# Nanobody mutations against a Sphingobium 3'-5' exonuclease

The target is a 3'-5' exonuclease from Sphingobium.

Target sequence: MILDIATRIEVPKRGGAERQYRSPVRSLVCEGIVAVAMLEFEVDQEGFCSNFSLESMDRRMAGESAVVVKAERKLAALLKNEGALIMHHGRRDLAALRLAALRHFHFSIGGAVNWLIDDQGGYFDLVTMLASGTGEEDEFRDLVARFGGGLKSPQTLPVGPVRRERVTAEVNVVQAMMVYLHLLAEIRRSFQPLSHGMMALTDFISSRSSSSPHLIQLLETEVFKTFDTIPF

Starting nanobody, numbered sequentially along the chain: QVQLVESGGGLVQAGGSLRLSCTASGRTASSYNMAWFRQAPGKEREFLATVGPSGKSGYYMDSVKGRFTISRDKGKNTVYLQMDSLKPEDTAVYYCTARGFGIFPESYWGQGTQVTVSS

Backbone model:
């Protein structure tokens, strides 16, 4: 499963000043959960990916508490099934989930999140493994530019900022999937996992044209066009 | 390739304790997530607990949380399940598993060890 969590800095208003306060320590504490996106898929012994499923939720749909609960339940189910977790800002995003669970008094929930934070091998972070590693958003964007078709944000209909974060999180997990497929090809020393996975991902995106029209834009990128022209 | 050998199963009275161990052999077994499952007769396999390569903490099913403790030795090729306050409902074959994390979707299973809890 690939998980992305959209957060937003909750900056308190002070005297009407439009002042942005920035501190590395305070940014983690001040972050609220806006949205979650989860891309599930299966990988066989040869590295072929199939059976894609995409779920997402934002805080306008059911509140921050429901977003946190959904993420925890999905992580718990993943761990019970011995599933692999892939993230690109895993330490930051999991810490934000833990803090949100505390704010909502979900003390009986967060066992999966807490374990993933405390056990350094509990998930795979694309940025930490492939970049020299601060886990900054710019490093993920660089990986996406290199491997993931280069689209930073969907061309938009006017949507509210919360829905835009959910849409962006969906794009992020699909782009993280493209990065992951390149890694599978490298490790298997074969382009077949990459070629197969990109075709399956194209079919999945096309099947969601009504529910996720913003993902259709990814099919227009050079990376997807390259794999669309591969002869049978 | 990873091979898993479980040991420490047996007969125990209700309220008693038992410690299962699982030794992994083969390359890079220390980098795998290790877990315990059980299967009672006529039931599906049930996940119990997992511990990652760091061995720092375990994740548990609610049904065994507080009674069972998963741990990993400093060499990280042996995992333990300490089972306390055992109940007749805990009677099952206990399986050790190893799974690569992230890019390596390989999983391995041991042959199992019988645990019987008498009333």
């Amino acid at each position: 499963m690939i998980l992305d969590i959209a957060t937003r800095i909750e900056v308190p208003k002070r005297g009407g000043a439009e002042r942005q306060y920035r501190s590395p320590v305070r940014s983690l504490v001040c972050e609220g959960i806006v949205a979650v996106a989860m891309l599930e898929f299966e990988v066989d012994q040869e590295g072929f990916c199939s059976n894609f499923s995409l779920e997402s939720m934002d805080r306008r749909m059911a509140g921050e508490s429901a977003v946190v609960v959904k993420a925890e339940r999905k992580l718990a189910a993943l761990l019970k099934n011995e599933g692999a977790l892939i993230m690109h800002h895993g330490r930051r995003d999991l810490a934000a989930l833990r803090l949100a669970a505390l704010r909502h008094f979900h003390f009986s929930i967060g066992g999966a999140v807490n374990w993933l934070i405390d056990d350094q091998g509990g998930y795979f972070d694309l940025v930490t493994m492939l970049a020299s590693g601060t886990g900054e958003e710019d490093e993920f964007r660089d990986l996406v530019a290199r491997f993931g078709g280069g689209l930073k944000s969907p061309q938009t209909l006017p949507v509210g900022p919360v829905r835009r974060e959910r849409v962006t999180a969906e794009v992020n997990v699909v782009q993280a999937m493209m990065v992951y497929l390149h890694l599978l090809a490298e490790i298997r020393r074969s382009f077949q996992p990459l070629s197969h996975g990109m075709m399956a991902l194209t079919d999945f995106i096309s099947s969601r044209s009504s529910s996720s029209p913003h993902l259709i834009q990814l099919l227009e990128t050079e990376v997807f066009k390259t794999f669309d022209t591969i002869p049978f | 390739q990873v091979q898993l050998v479980e040991s420490g199963g047996g007969l125990v009275q209700a309220g008693g304790s038992l410690r299962l161990s699982c030794t992994a052999s083969g390359r890079t077994a220390s980098s795998y997530n290790m877990a315990w499952f059980r299967q009672a007769p006529g039931k599906e396999r049930e996940f119990l607990a997992t511990v990652g390569p760091s061995g720092k903490s375990g994740y548990y099913m609610d049904s065994v949380k507080g009674r069972f403790t998963i741990s990993r030795d400093k060499g990280k090729n042996t995992v333990y399940l300490q089972m306390d306050s055992l109940k007749p409902e805990d009677t099952a074959v206990y399986y050790c598993t190893a799974r690569g994390f992230g890019i390596f979707p390989e999983s391995y299973w041991g042959q199992g060890t019988q645990v019987t809890v008498s009333s």

Nothing here is measured in a lab: every structure and every outcome is a computational prediction.

## I103L and F104L

Q: What happens when the binder's CDR3 loop takes I103L and F104L?

A: The calculation favors the pair. L103 keeps isoleucine's hydrophobic patch, target F124, M129, Y180, L183 and I187, and adds a backbone hydrogen bond to Y180. Where F104 met only target I187, L104 also reaches L184 and R188. The leucines may fit this helical surface better, though neither can be credited alone. This design becomes the incumbent, the one to build on until another beats it.

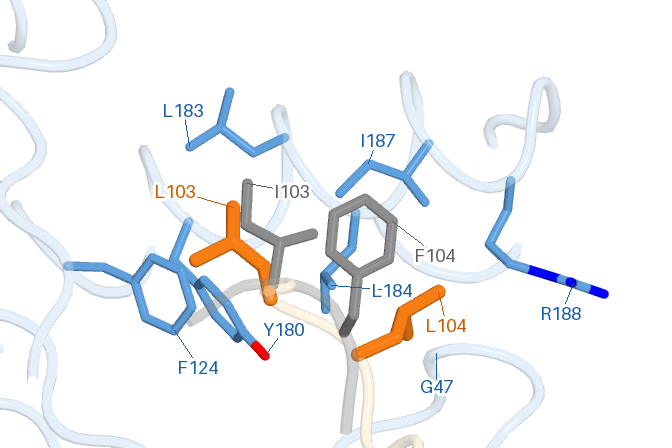
I103L and F104L near target F124, Y180 and I187, with old side chains gray, new ones orange and target residues blue. Here and below, any dashes link polar atoms that lie close in one sampled model; the discussion ignores those that don't recur across predictions.

## N33L and R99V

Q: How does the binder fare with N33L in CDR1 and R99V in CDR3?

A: The pair is strongly disfavored, and no reliable complex is predicted. N33 only grazed target W115 and G121, whereas R99 lay against target E82 and hydrogen-bonded to its backbone. Valine's side chain cannot make that bond, a plausible but unisolated cause.

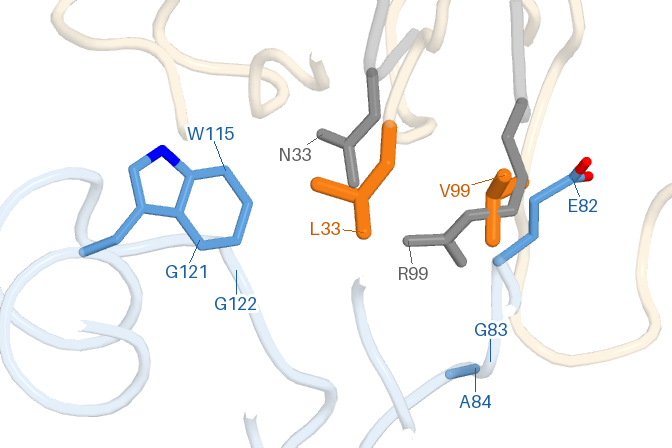
N33L and R99V with target E82, W115 and G121.

## F101N and E106L

Q: Do F101N and E106L, both in CDR3, change the prediction?

A: The calculation is indifferent, so the incumbent stays. F101 rested against target G121 and F124, while N101 merely brushes A84. L106 finds target Q45, where glutamate had no lasting partner. The backbone bond to target Y180 passes from binder L103 to G102, and gains and losses may cancel.

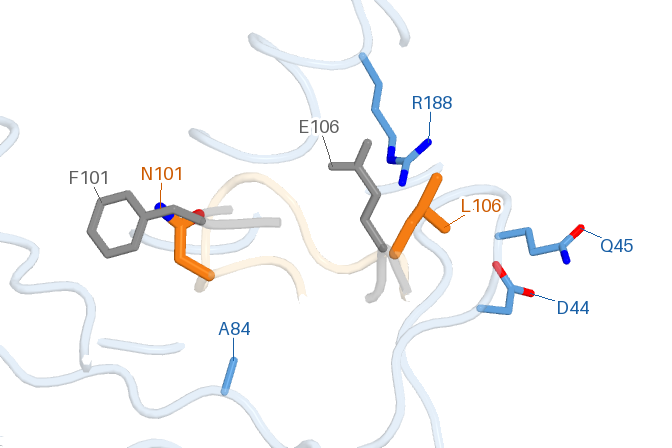
F101N and E106L near target Q45 and A84, with the old binder overlaid on the new pose.

## G52A and R99L

Q: What follows from G52A in CDR2 together with R99L?

A: The calculation disfavors them heavily and cannot place the binder with confidence. G52 made a backbone hydrogen bond to target D119, and even a methyl group might crowd that approach. Leucine also lacks R99's means of bonding to target E82, so either mutation could be responsible.

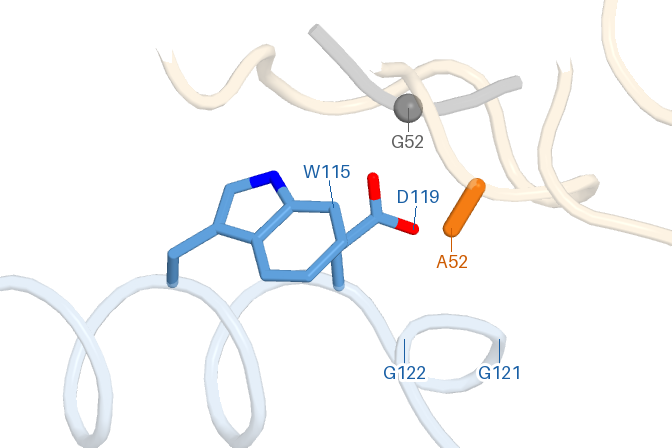
G52A beside target W115, D119 and G121.

## T97I and P105I

Q: Suppose CDR3 takes two isoleucines, T97I and P105I?

A: This design is disfavored. The hydroxyl of T97 bonded to target E82, which I97 hardly reaches. I105 keeps target V43 and adds A84, but gives up proline's contacts with D44 and Q45. The lost bond or a less rigid loop could explain the decline.

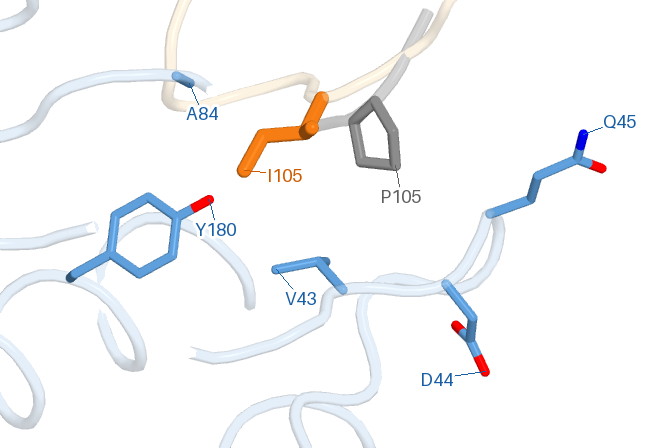
P105I near target V43, D44, Q45 and A84.

## Y59F and L103R

Q: Where do Y59F in CDR2 and L103R in CDR3 leave the binder?

A: They are disfavored by a wide margin. F59 retains tyrosine's contacts with target L79, G111, A112 and W115, adding A76 and K80. R103, however, keeps only target I187 from leucine's patch and loses the bond to Y180. A charge on that oily surface is the likelier culprit.

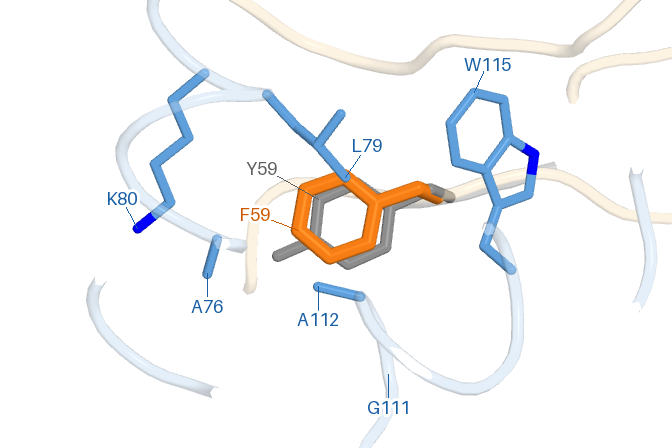
Y59F among target A76, L79, K80 and W115.

## T97E and L103V

Q: And if CDR3 carries T97E with L103V?

A: The result is a tie, and the incumbent is kept. E97 replaces the hydrogen bond to target E82 with a nearby like charge. V103 stays on the hydrophobic patch, trading target M129 for L184 and preserving the bond to Y180. A helpful valine could be masking repulsion, but the pair cannot establish that.

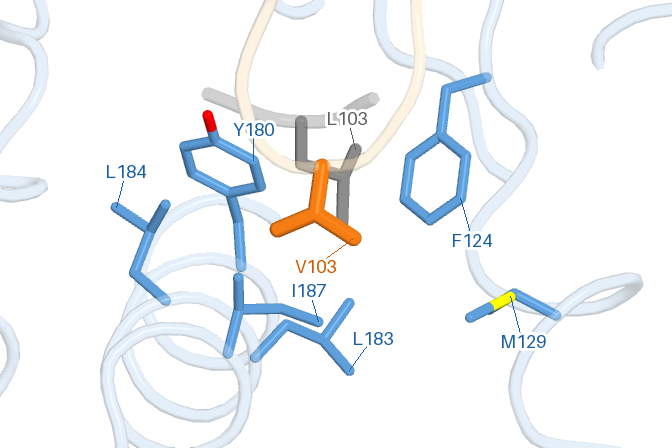
L103V against target F124, Y180, L184 and I187.

## Y59F

Q: What does Y59F do by itself?

A: It is neither favored nor disfavored, and is not carried forward. The ring still lies against target L79, G111, A112 and W115, now with A76 too, so the hydroxyl seems dispensable. This points to L103R as the source of the earlier pair's large drop.

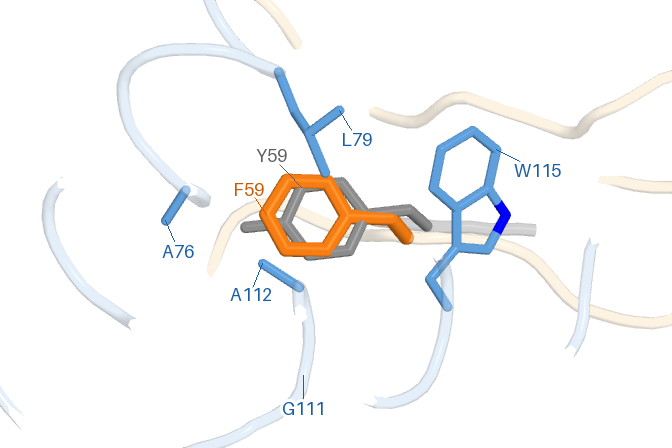
Y59F with target A76, L79, A112 and W115.

## F101V

Q: What comes of shrinking a CDR3 side chain with F101V?

A: The calculation favors it, making this the new incumbent. V101 keeps target G121 but lets go of F124. Elsewhere, binder S54 gains a backbone bond to target D119, while binder P105 leaves D44 and Q45. These contacts do not clearly explain the gain.

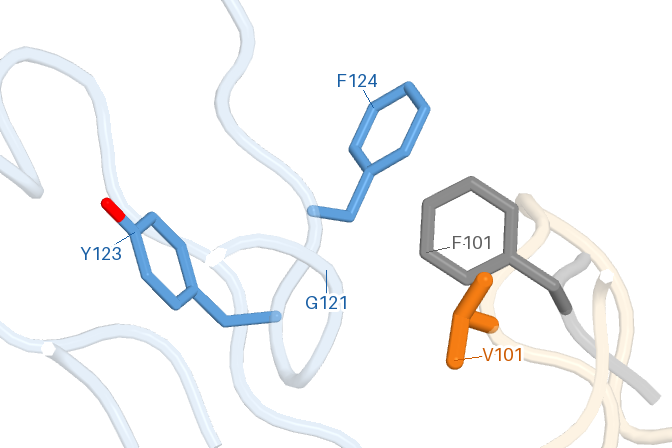
F101V near target G121, Y123 and F124.

## G52V and P105N

Q: How is the combination of G52V in CDR2 and P105N in CDR3 judged?

A: It is severely disfavored, with no trustworthy binding arrangement emerging. Valine adds bulk where G52 bonded to target D119, and polar asparagine replaces a proline that touched target V43. A second failure involving position 52 is suggestive, but again another mutation accompanies it.

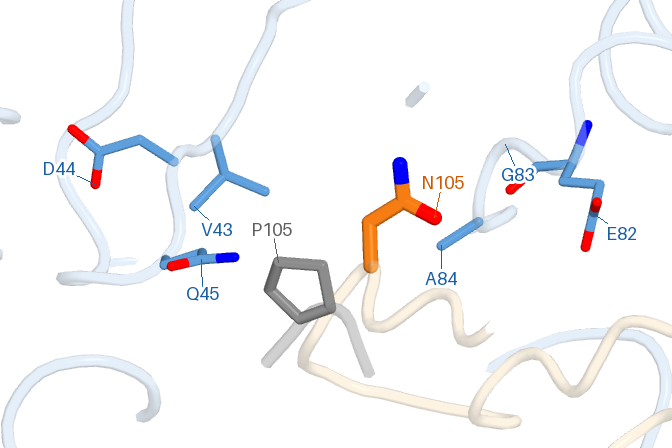
P105N near target V43, D44 and Q45.

## L103W

Q: What does a larger hydrophobic residue, L103W, do in CDR3?

A: Tryptophan is disfavored. It keeps target F124, L183 and I187 and picks up M129, but loses both the contact and the backbone bond with Y180. Its bulk probably holds the loop away from that residue.

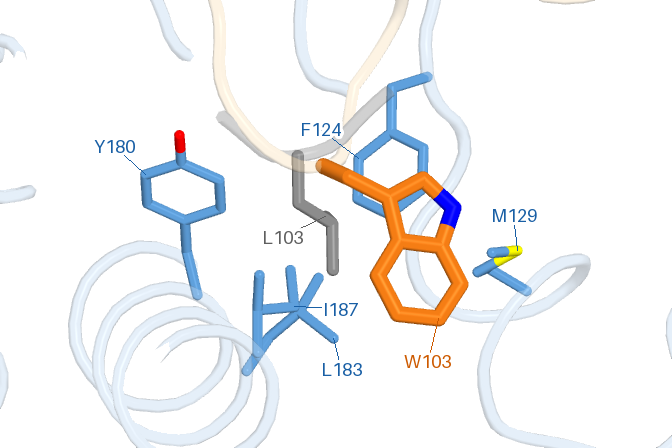
L103W among target F124, M129, Y180 and I187.

## R99M

Q: How does R99M, a long but uncharged replacement in CDR3, perform?

A: The calculation disfavors it sharply. In the incumbent, R99 hydrogen-bonds to the backbone of target E82 and G83 and lies along both and A84. M99 retains only a contact with E82. Arginine's polar head seems to matter, which fits the earlier valine and leucine results.

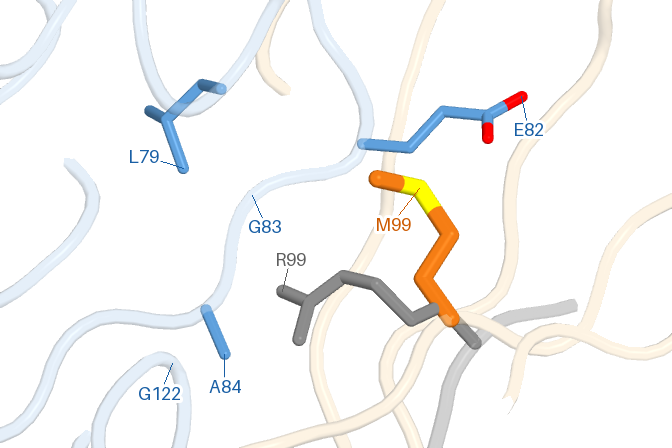
R99M beside target E82, G83 and A84.

## T97G and L103E

Q: What is the effect of T97G and L103E in CDR3?

A: Together they are strongly disfavored. G97 has no hydroxyl for target E82. E103, like arginine before it, keeps only target I187, suggesting that the patch rejects either charge, although the mutations share the blame here. A new salt bridge from binder E106 to target R188 does not compensate.

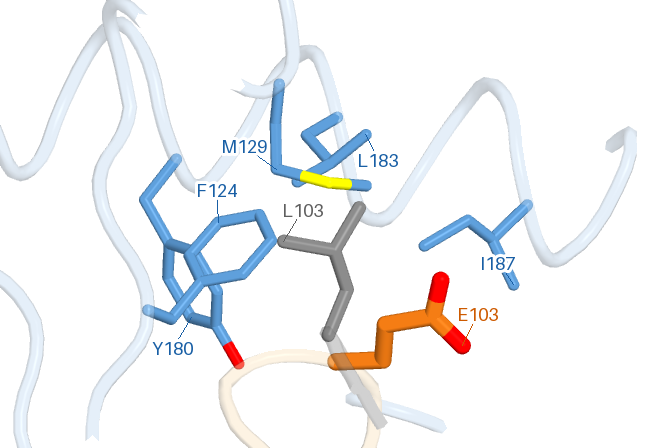
L103E with target F124, Y180 and I187.

## G58D

Q: Does G58D, at the edge of the CDR2 contact, make a difference?

A: Yes, it is heavily disfavored. Both residues only skim target W115, but the neighbors change. Binder N33 and S57 settle against W115, while binder G52 loses its bond to target D119 and binder P53 leaves target G121. Aspartate may reshape a loop that relies on glycine's flexibility.

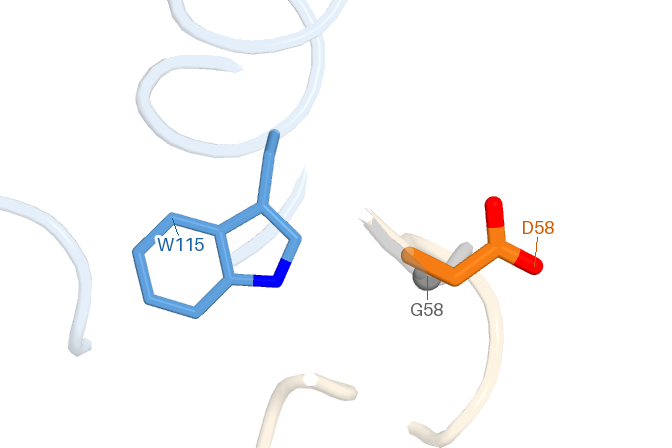
G58D next to target W115.

## N33V and L103V

Q: What happens with N33V in CDR1 alongside L103V in CDR3?

A: This pair is favored and takes over as the incumbent. V33, like asparagine, only brushes target W115, G121 and G122. V103 keeps leucine's contacts and the bond to target Y180 while adding M129 and L184, and binder S57 gains a hydrogen bond to target D118. Compact valine may sit more snugly in the patch, but neither mutation is tested alone.

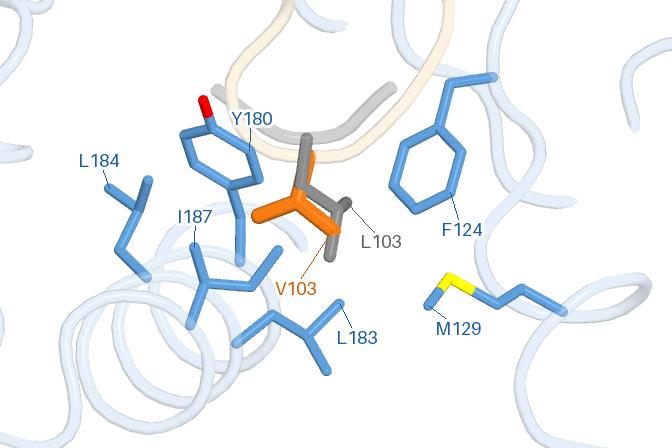
L103V against target F124, M129, Y180 and L184.

## G52I

Q: What does G52I do on its own in CDR2?

A: It is strongly disfavored, leaving no dependable model of the complex. With no partner mutation, the loss belongs to position 52. The close backbone approach to target D119 probably leaves little room for a side chain, consistent with the alanine and valine designs.

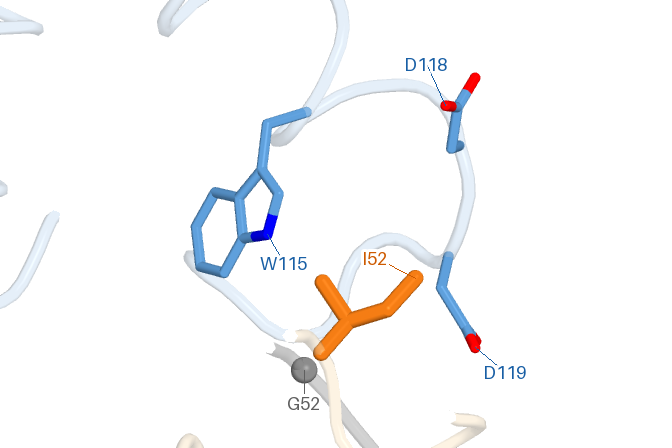
G52I near target W115, D118 and D119.

## A29V

Q: How does the calculation treat A29V in CDR1?

A: It shows no preference, and the incumbent remains. Neither alanine nor valine makes a lasting contact with the target, so the extra hydrophobic surface presumably goes unused.

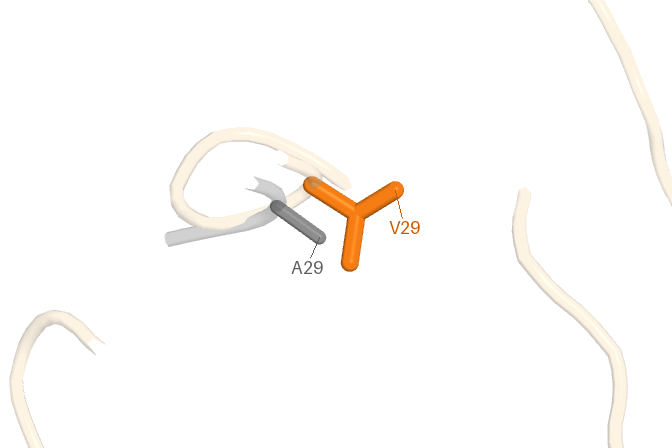
A29V, with no target residue close enough to be drawn.

## The final design

The best design carries N33V, F101V, I103V and F104L. The calculation favors it greatly over the start and models its interface with confidence.

Final sequence: QVQLVESGGGLVQAGGSLRLSCTASGRTASSYVMAWFRQAPGKEREFLATVGPSGKSGYYMDSVKGRFTISRDKGKNTVYLQMDSLKPEDTAVYYCTARGVGVLPESYWGQGTQVTVSS

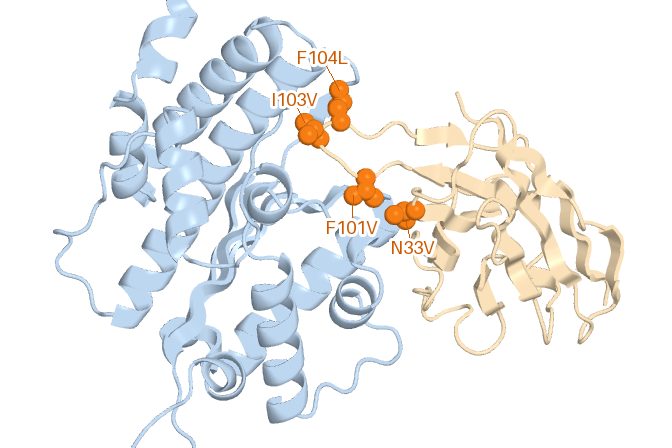
The final complex, with the target pale blue, the binder pale orange and side chains that differ from the start as orange spheres.

## What this target wants

The predictions favor a compact aliphatic residue, valine or leucine, at binder position 103, set against target F124, Y180, L183 and I187 with a backbone bond to Y180. Designs with tryptophan or a charge there are disfavored. Nearby, valine is preferred to phenylalanine at binder position 101, and leucine at 104 suits the surface around target L184.

In CDR2, they favor keeping G52 for its close approach to target D119, and G58 rather than aspartate. Binder S54 and S57 supply hydrogen bonds to target D119 and D118, and position 59 accepts tyrosine or phenylalanine against target L79 and W115.

Around target E82, the predictions favor arginine at binder position 99 over hydrophobic replacements, although the final model shows no steady contact for it. The bond from binder T97 to E82 persists, but the evidence that it is needed is mixed. Overall, the calculation rewards modest hydrophobic side chains in CDR3 that leave the surrounding hydrogen bonds intact.